User: The target is the arginine repressor from a Bacteroidaceae bacterium.

Target sequence: MQKRQDKKTRLQAIRLIVSSQALESQEDLQIELDKAGFPCTQTTLSRDLKQLRISKVRGRNGHSVYALPREGMFSPVLTREEKDKRCWRVVFSGNLMVVHTPPGHASMVAYDIDNADSPYFLGTVAGDDTVLVVLQEDVEREVAREAIGEIVSQLA

Starting minibinder: SHEESFFKMSRLLATLILRAANEPGISPREFRRRMRDRRIIFADFLRELAEDMREEAEEEEEEEGN

A model of the two together, with the target as the first chain:
Amino acid sequence: MQKRQDKKTRLQAIRLIVSSQALESQEDLQIELDKAGFPCTQTTLSRDLKQLRISKVRGRNGHSVYALPREGMFSPVLTREEKDKRCWRVVFSGNLMVVHTPPGHASMVAYDIDNADSPYFLGTVAGDDTVLVVLQEDVEREVAREAIGEIVSQLA
Amino acid sequence: SHEESFFKMSRLLATLILRAANEPGISPREFRRRMRDRRIIFADFLRELAEDMREEAEEEEEEEGN
Repeated sequence: MQKRQDKKTRLQAIRLIVSSQALESQEDLQIELDKAGFPCTQTTLSRDLKQLRISKVRGRNGHSVYALPREGMFSPVLTREEKDKRCWRVVFSGNLMVVHTPPGHASMVAYDIDNADSPYFLGTVAGDDTVLVVLQEDVEREVAREAIGEIVSQLA
Repeated sequence: SHEESFFKMSRLLATLILRAANEPGISPREFRRRMRDRRIIFADFLRELAEDMREEAEEEEEEEGN
């Protein structure tokens, strides 16, 4: 029952699709969302586009296409207090493990995890302060937590 | 689920990267611009996913302590 998460993820999928493809109609966008696993009604999509401030702009071929506002291309900046609360933490959900890092550290942490050649970690995706780690199937969380502490000393 | 959300978005990202790489006449400069934009958006998605995971963990602790 995480409809809040489903909406958030759909909104990010819309941003990714619109920034990557020249789409001229809401129907075309709905089709792409459905193919990506985010089916929604035209009414829902219309509200999402308004929330994201996505509008049509005239493209080079004379056709209007959906475009993101340029201001929406920047990630939010956390306050110092929020950064301190989030630093060097590990959270689990299913086969995912999240490592929270200081800003700018995520890529180095991900590199270290990938280079460890651990049998417990299949791979990583890094943002700026967040690393998502994909766990091997059937790895217990206690084992993963100990293994990550061996790789990332700040988590030990 | 958070895992399902991650895999859906990762698959979508891979699909869009491949489409751009196979686009006829795309310049290396334009390809790099699209890669930068996609990286920014995906990083924002990862941050939101991690926050949701943290909030869910805190809610589970509150419910068990109830």

All structures and outcomes here are computed predictions of the binding interface, not measurements.

Does S1E+F42Y+F45R make this binder stickier to the target?

Advisor: No, it is predicted to be far less sticky. In the starting design, our template, S1 makes a backbone hydrogen bond to target Q5, while F42 and F45 rest against target V125 and Q12. The candidate has no reliable pose. Making both phenylalanine sites more polar may spoil their packing.

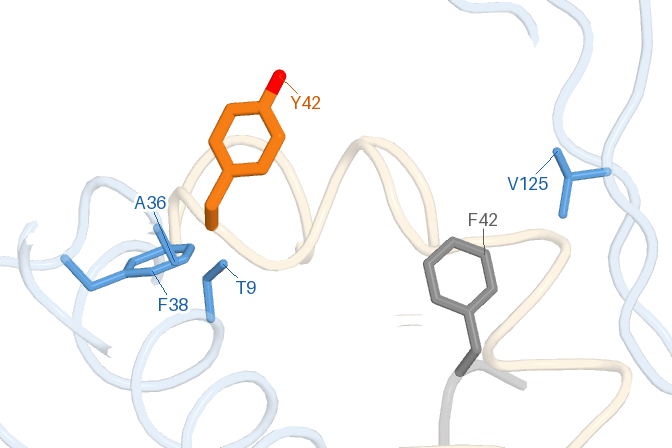
F42Y is overlaid on the template's pose, with the old side chain gray, the new one orange, and target T9, A36, F38 and V125 blue. Throughout, dashed lines are the polar contacts of just the one model drawn; the text counts only contacts that most of the models share.

User: Would H2F+F7I+G65P strengthen the binder's grip?

Advisor: No, predicted binding stays roughly where it was. F2 keeps H2's packing against target Q5 but cannot form its hydrogen bonds to Q5 and S93, suggesting they are dispensable. Binder positions 7 and 65 make no lasting contact either way.

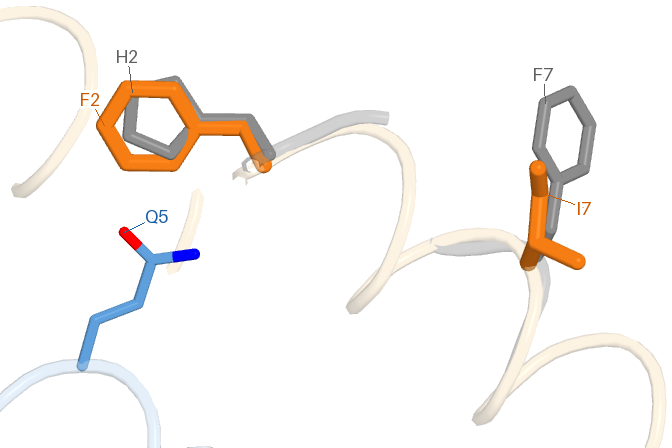
H2F and F7I appear with target Q5, the template overlaid on the new pose.

User: Is the L12F+M53I variant a stronger binder?

Advisor: No, it is modelled as much weaker and cannot be placed confidently. The template's L12 sits against target A13, L16, I17 and A36, and its M53 against target V91, F92, S93 and V98. A bulky ring or branched isoleucine may fit these surfaces poorly.

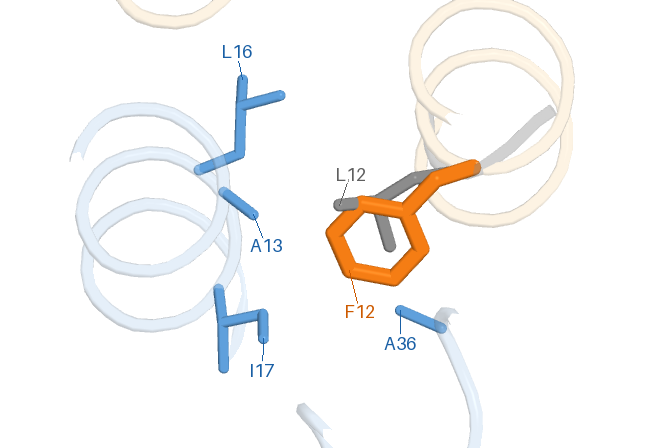
L12F is shown with target A13, L16, I17 and A36.

User: Would you expect E3L+L46R to help the binder engage?

Advisor: No, predicted engagement seems unaffected. Binder position 3 loses its contacts with target N95 and L96, including a hydrogen bond, and position 46 leaves target V125 and L132 as the pose shifts. The contacts don't explain why this costs so little.

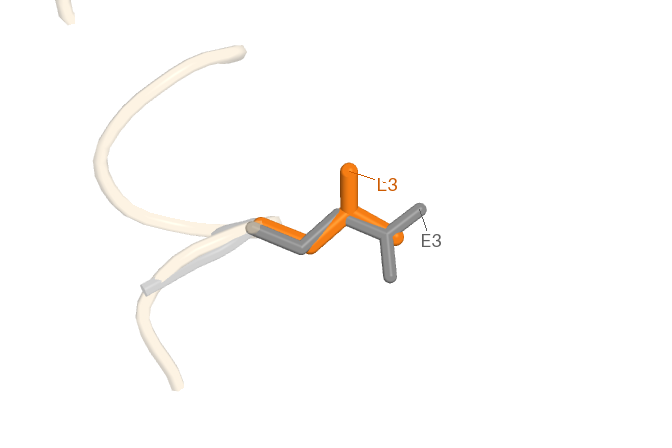
E3L is shown with the template overlaid on the new pose.

User: Does L16I+D52Y raise, lower or preserve binding?

Advisor: It lowers predicted binding sharply, leaving no dependable pose. Binder L16 normally meets target L16, S20 and Q21, and D52 forms a salt bridge with target K8. Isoleucine's branching near the helix backbone or tyrosine's bulk could be responsible.

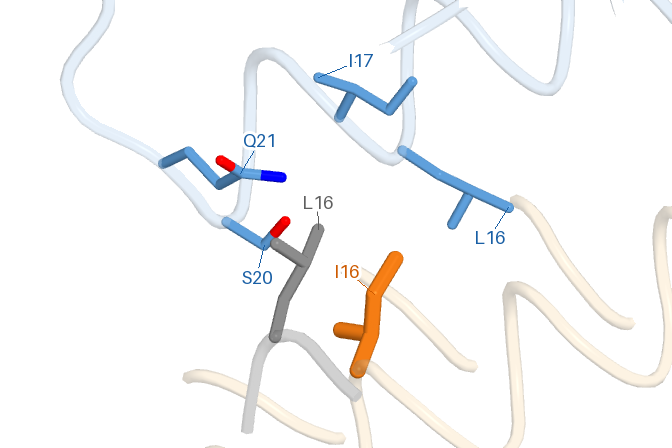
L16I is shown with target L16, I17, S20 and Q21.

User: Rate D37N+L49T: helps, hurts or neutral?

Advisor: It hurts in the prediction, and the pose becomes uncertain. The template's D37 lies against target M73, while its L49 grazes target L96 and L132. Polar threonine may suit those leucines or its own helix poorly, though the lost charge could also matter.

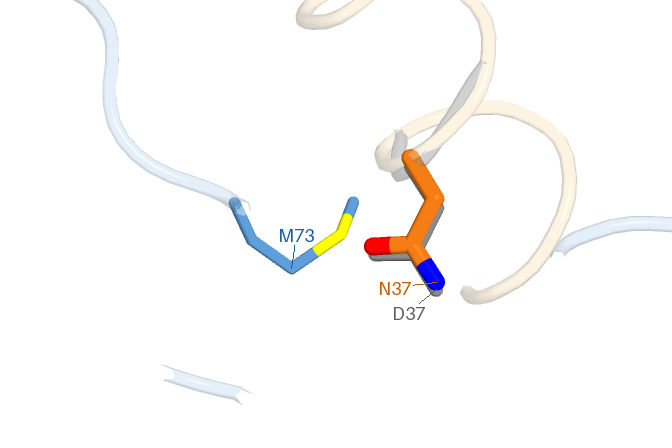
D37N is overlaid on the template's pose beside target M73.

User: Does F45L+L49F make the binder stickier?

Advisor: No, it is computed to be far less sticky, with no convincing placement. The swap removes the ring lying on target Q12 and adds one where the binder only skims target L96 and L132. Where the bulk sits seems to matter, since composition is unchanged.

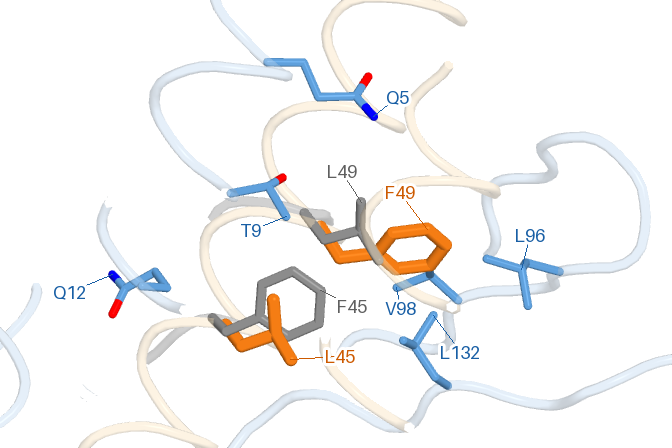
F45L and L49F are overlaid on the template's pose near target Q5, T9, Q12, L96, V98 and L132.

User: Would E3T+M9V strengthen the grip?

Advisor: No, it weakens the predicted grip and leaves the pose unresolved. Binder E3 hydrogen-bonds to the backbone of target N95, and M9 stretches across target T9, Q12, A13 and F38. Shorter, branched replacements may lack that reach.

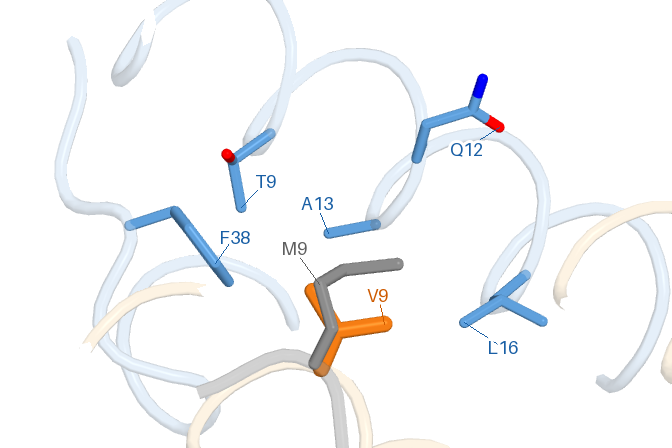
M9V is shown with target T9, Q12, A13, L16 and F38.

User: Is L13R+I41L+L46F a stronger binder?

Advisor: No, it is predicted to be far weaker, without a trustworthy pose. In the template, L13 contacts target L16, I41 contacts target R15, L16 and M73, and L46 contacts target V125 and L132. Added charge and altered shapes plausibly disturb this largely hydrophobic packing.

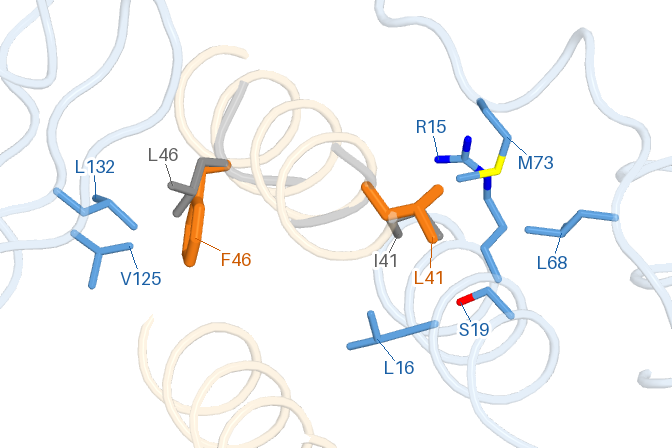
I41L and L46F are overlaid on the template's pose near target R15, L16, M73, V125 and L132.

User: Would you expect F42N+L46F to help engagement?

Advisor: No, it is expected to hinder engagement greatly, and no clear pose emerges. Binder F42 and L46 both cover target V125. Asparagine would offer less hydrophobic surface there, and phenylalanine might crowd the patch, but neither change is tested alone.

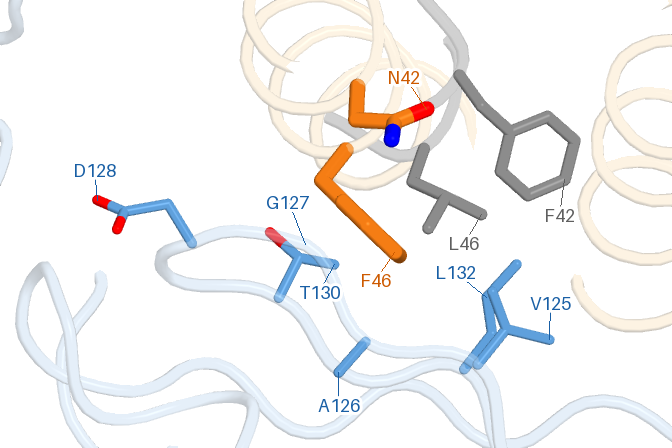
F42N and L46F are overlaid on the template's pose near target V125, A126, G127 and L132.

User: Does H2N+R38M raise, lower or preserve binding?

Advisor: It raises predicted binding greatly, and this candidate becomes the template. M38 gives up arginine's hydrogen bond to target S20 but still lies against target L16 and S20, where an uncharged chain may suit the leucine better. N2 only brushes target Q5 and S93, and binder I40 and I41 leave target M73. These contacts don't explain so large a gain, and neither change can be credited alone.

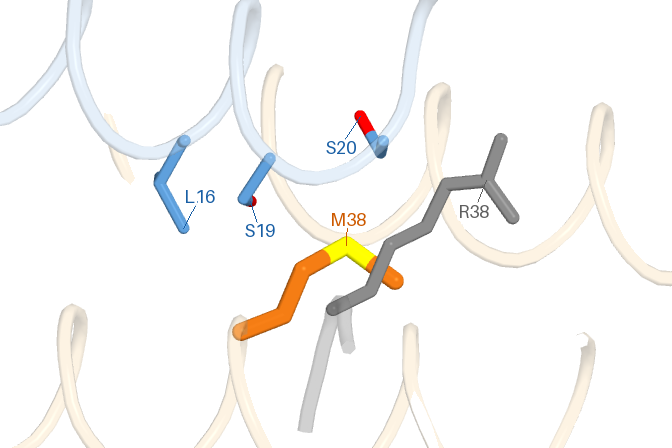
R38M is shown with target L16, S19 and S20.

User: Rate M9Q+D37L: helps, hurts or neutral?

Advisor: It hurts predicted binding badly. Q9 gains a hydrogen bond to the backbone of target T9 but loses methionine's packing with target L16 and F38. L37 settles against target S19, while binder E48 loses its hydrogen bond to target Q12. The new polar bond probably cannot repay the lost hydrophobic contact, although L37 may contribute.

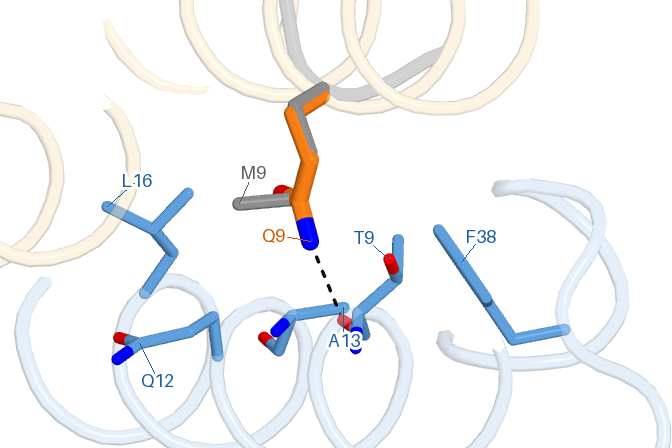
M9Q appears with target T9, Q12, A13, L16 and F38, the template overlaid on the new pose.

User: Does L13F+R36E+L49I make the binder stickier?

Advisor: No, it is modelled as less sticky. F13, like leucine, only grazes target L16, binder position 36 still lacks a steady partner, and I49 picks up a faint contact with target L132. Binder I41 and E48 even gain packing, so the contacts leave the decline unexplained.

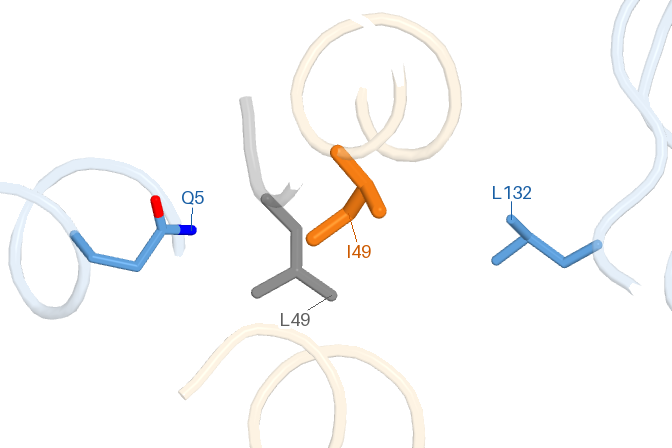
L49I is shown with target Q5 and L132.

User: Would L13H+A50T strengthen the grip?

Advisor: No, computed binding stays about level, so the template stands. H13 skims target L16 as leucine does, and T50 just reaches target V98, where the template's alanine has no steady contact. Such marginal contacts may explain the tolerance.

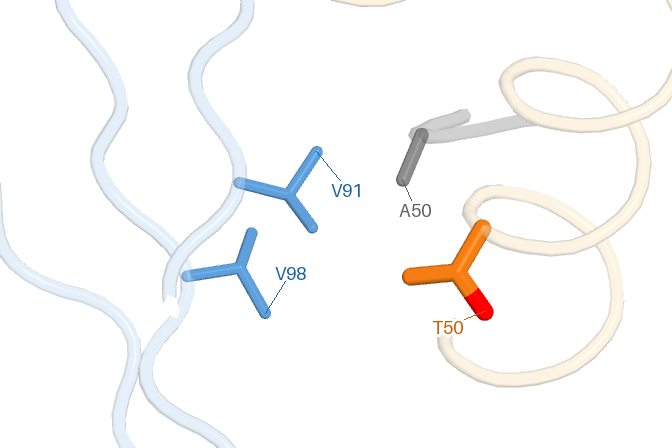
A50T is shown with target V91 and V98.

User: Is S5N+S10T+D52A a stronger binder?

Advisor: Yes, it is predicted to be stronger and becomes the template. N5 keeps serine's packing against target T9 and adds hydrogen bonds to target D6 and T9, plausibly because its amide reaches farther. A52 trades the salt bridge with target K8 for packing against target Q5, while binder position 10 stays out of steady contact. Binder I40 and I41 also regain target M73. The credit belongs to the changes as a group.

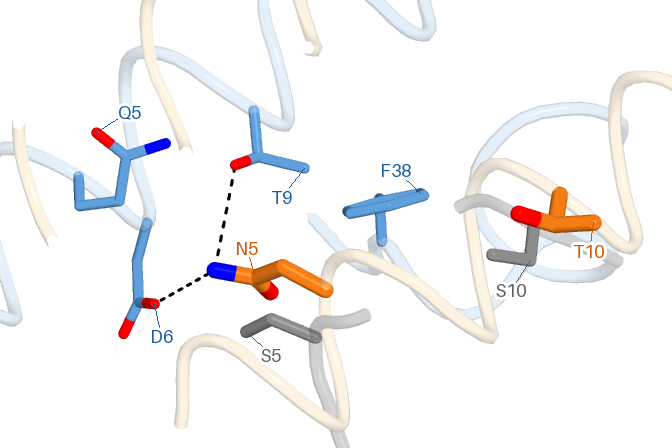
S5N and S10T are shown with target Q5, D6, T9 and F38.

User: Would you expect N2S+L46A to help engagement?

Advisor: No, modelled engagement seems unaffected, and the template stays. Binder position 2 remains marginal, now brushing target Q2. A46 loses leucine's packing with target V125, A126 and L132, while binder L49 gains contact with target Q5. As with L46R, the leucine's contacts appear dispensable.

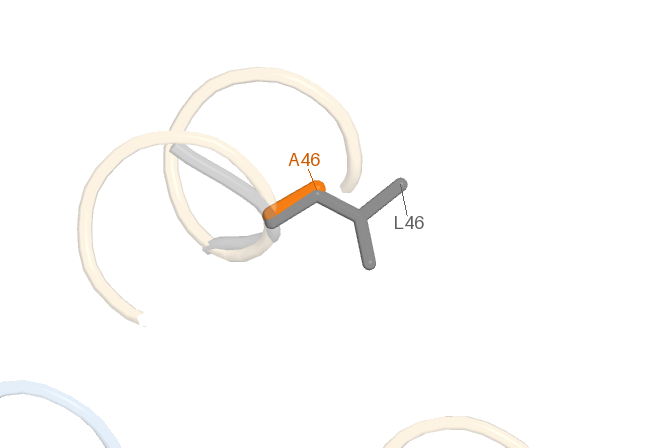
L46A is shown with the template overlaid on the new pose.

User: Which design is best overall, and what does this target want?

Advisor: The best carries H2N+S5N+S10T+R38M+D52A. It is predicted to bind far better than the start, with a confidently modelled interface.

Final sequence: SNEENFFKMTRLLATLILRAANEPGISPREFRRRMRDMRIIFADFLRELAEAMREEAEEEEEEEGN

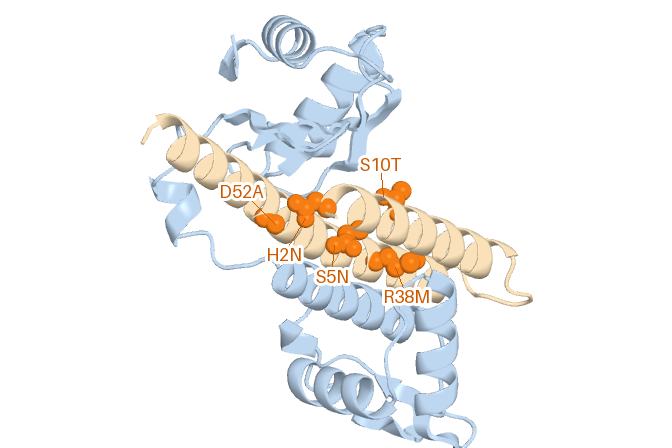
The final complex shows the target in pale blue and the binder in pale orange, with side chains that differ from the start as orange spheres.

The predictions favor well-fitted hydrophobic side chains over two target surfaces. Binder M9, L12, L16, M38, I41 and F45 cover the target's helices around Q12, A13 and L16. Binder F6, F42 and M53 cover its strands around L96, V98 and V125.

Polar contacts complete the modelled interface. Binder N5 hydrogen-bonds to target D6 and T9, and binder R19, D44, R47 and E55 pair with target E32, R15, D129 and R4, respectively. The favored combinations include an amide at binder position 5, an uncharged chain at 38 and a small residue at 52. Position 2 accepts varied side chains, and 46 tolerates alanine or arginine, although both candidates with phenylalanine there fare much worse.

The predictions disfavor candidates that shorten binder M9 or make it polar, replace F42 or F45, or reshape L12, L16, I41 or M53, even with another hydrophobic residue. Those changes all come alongside others, so each warning is an inference about its position.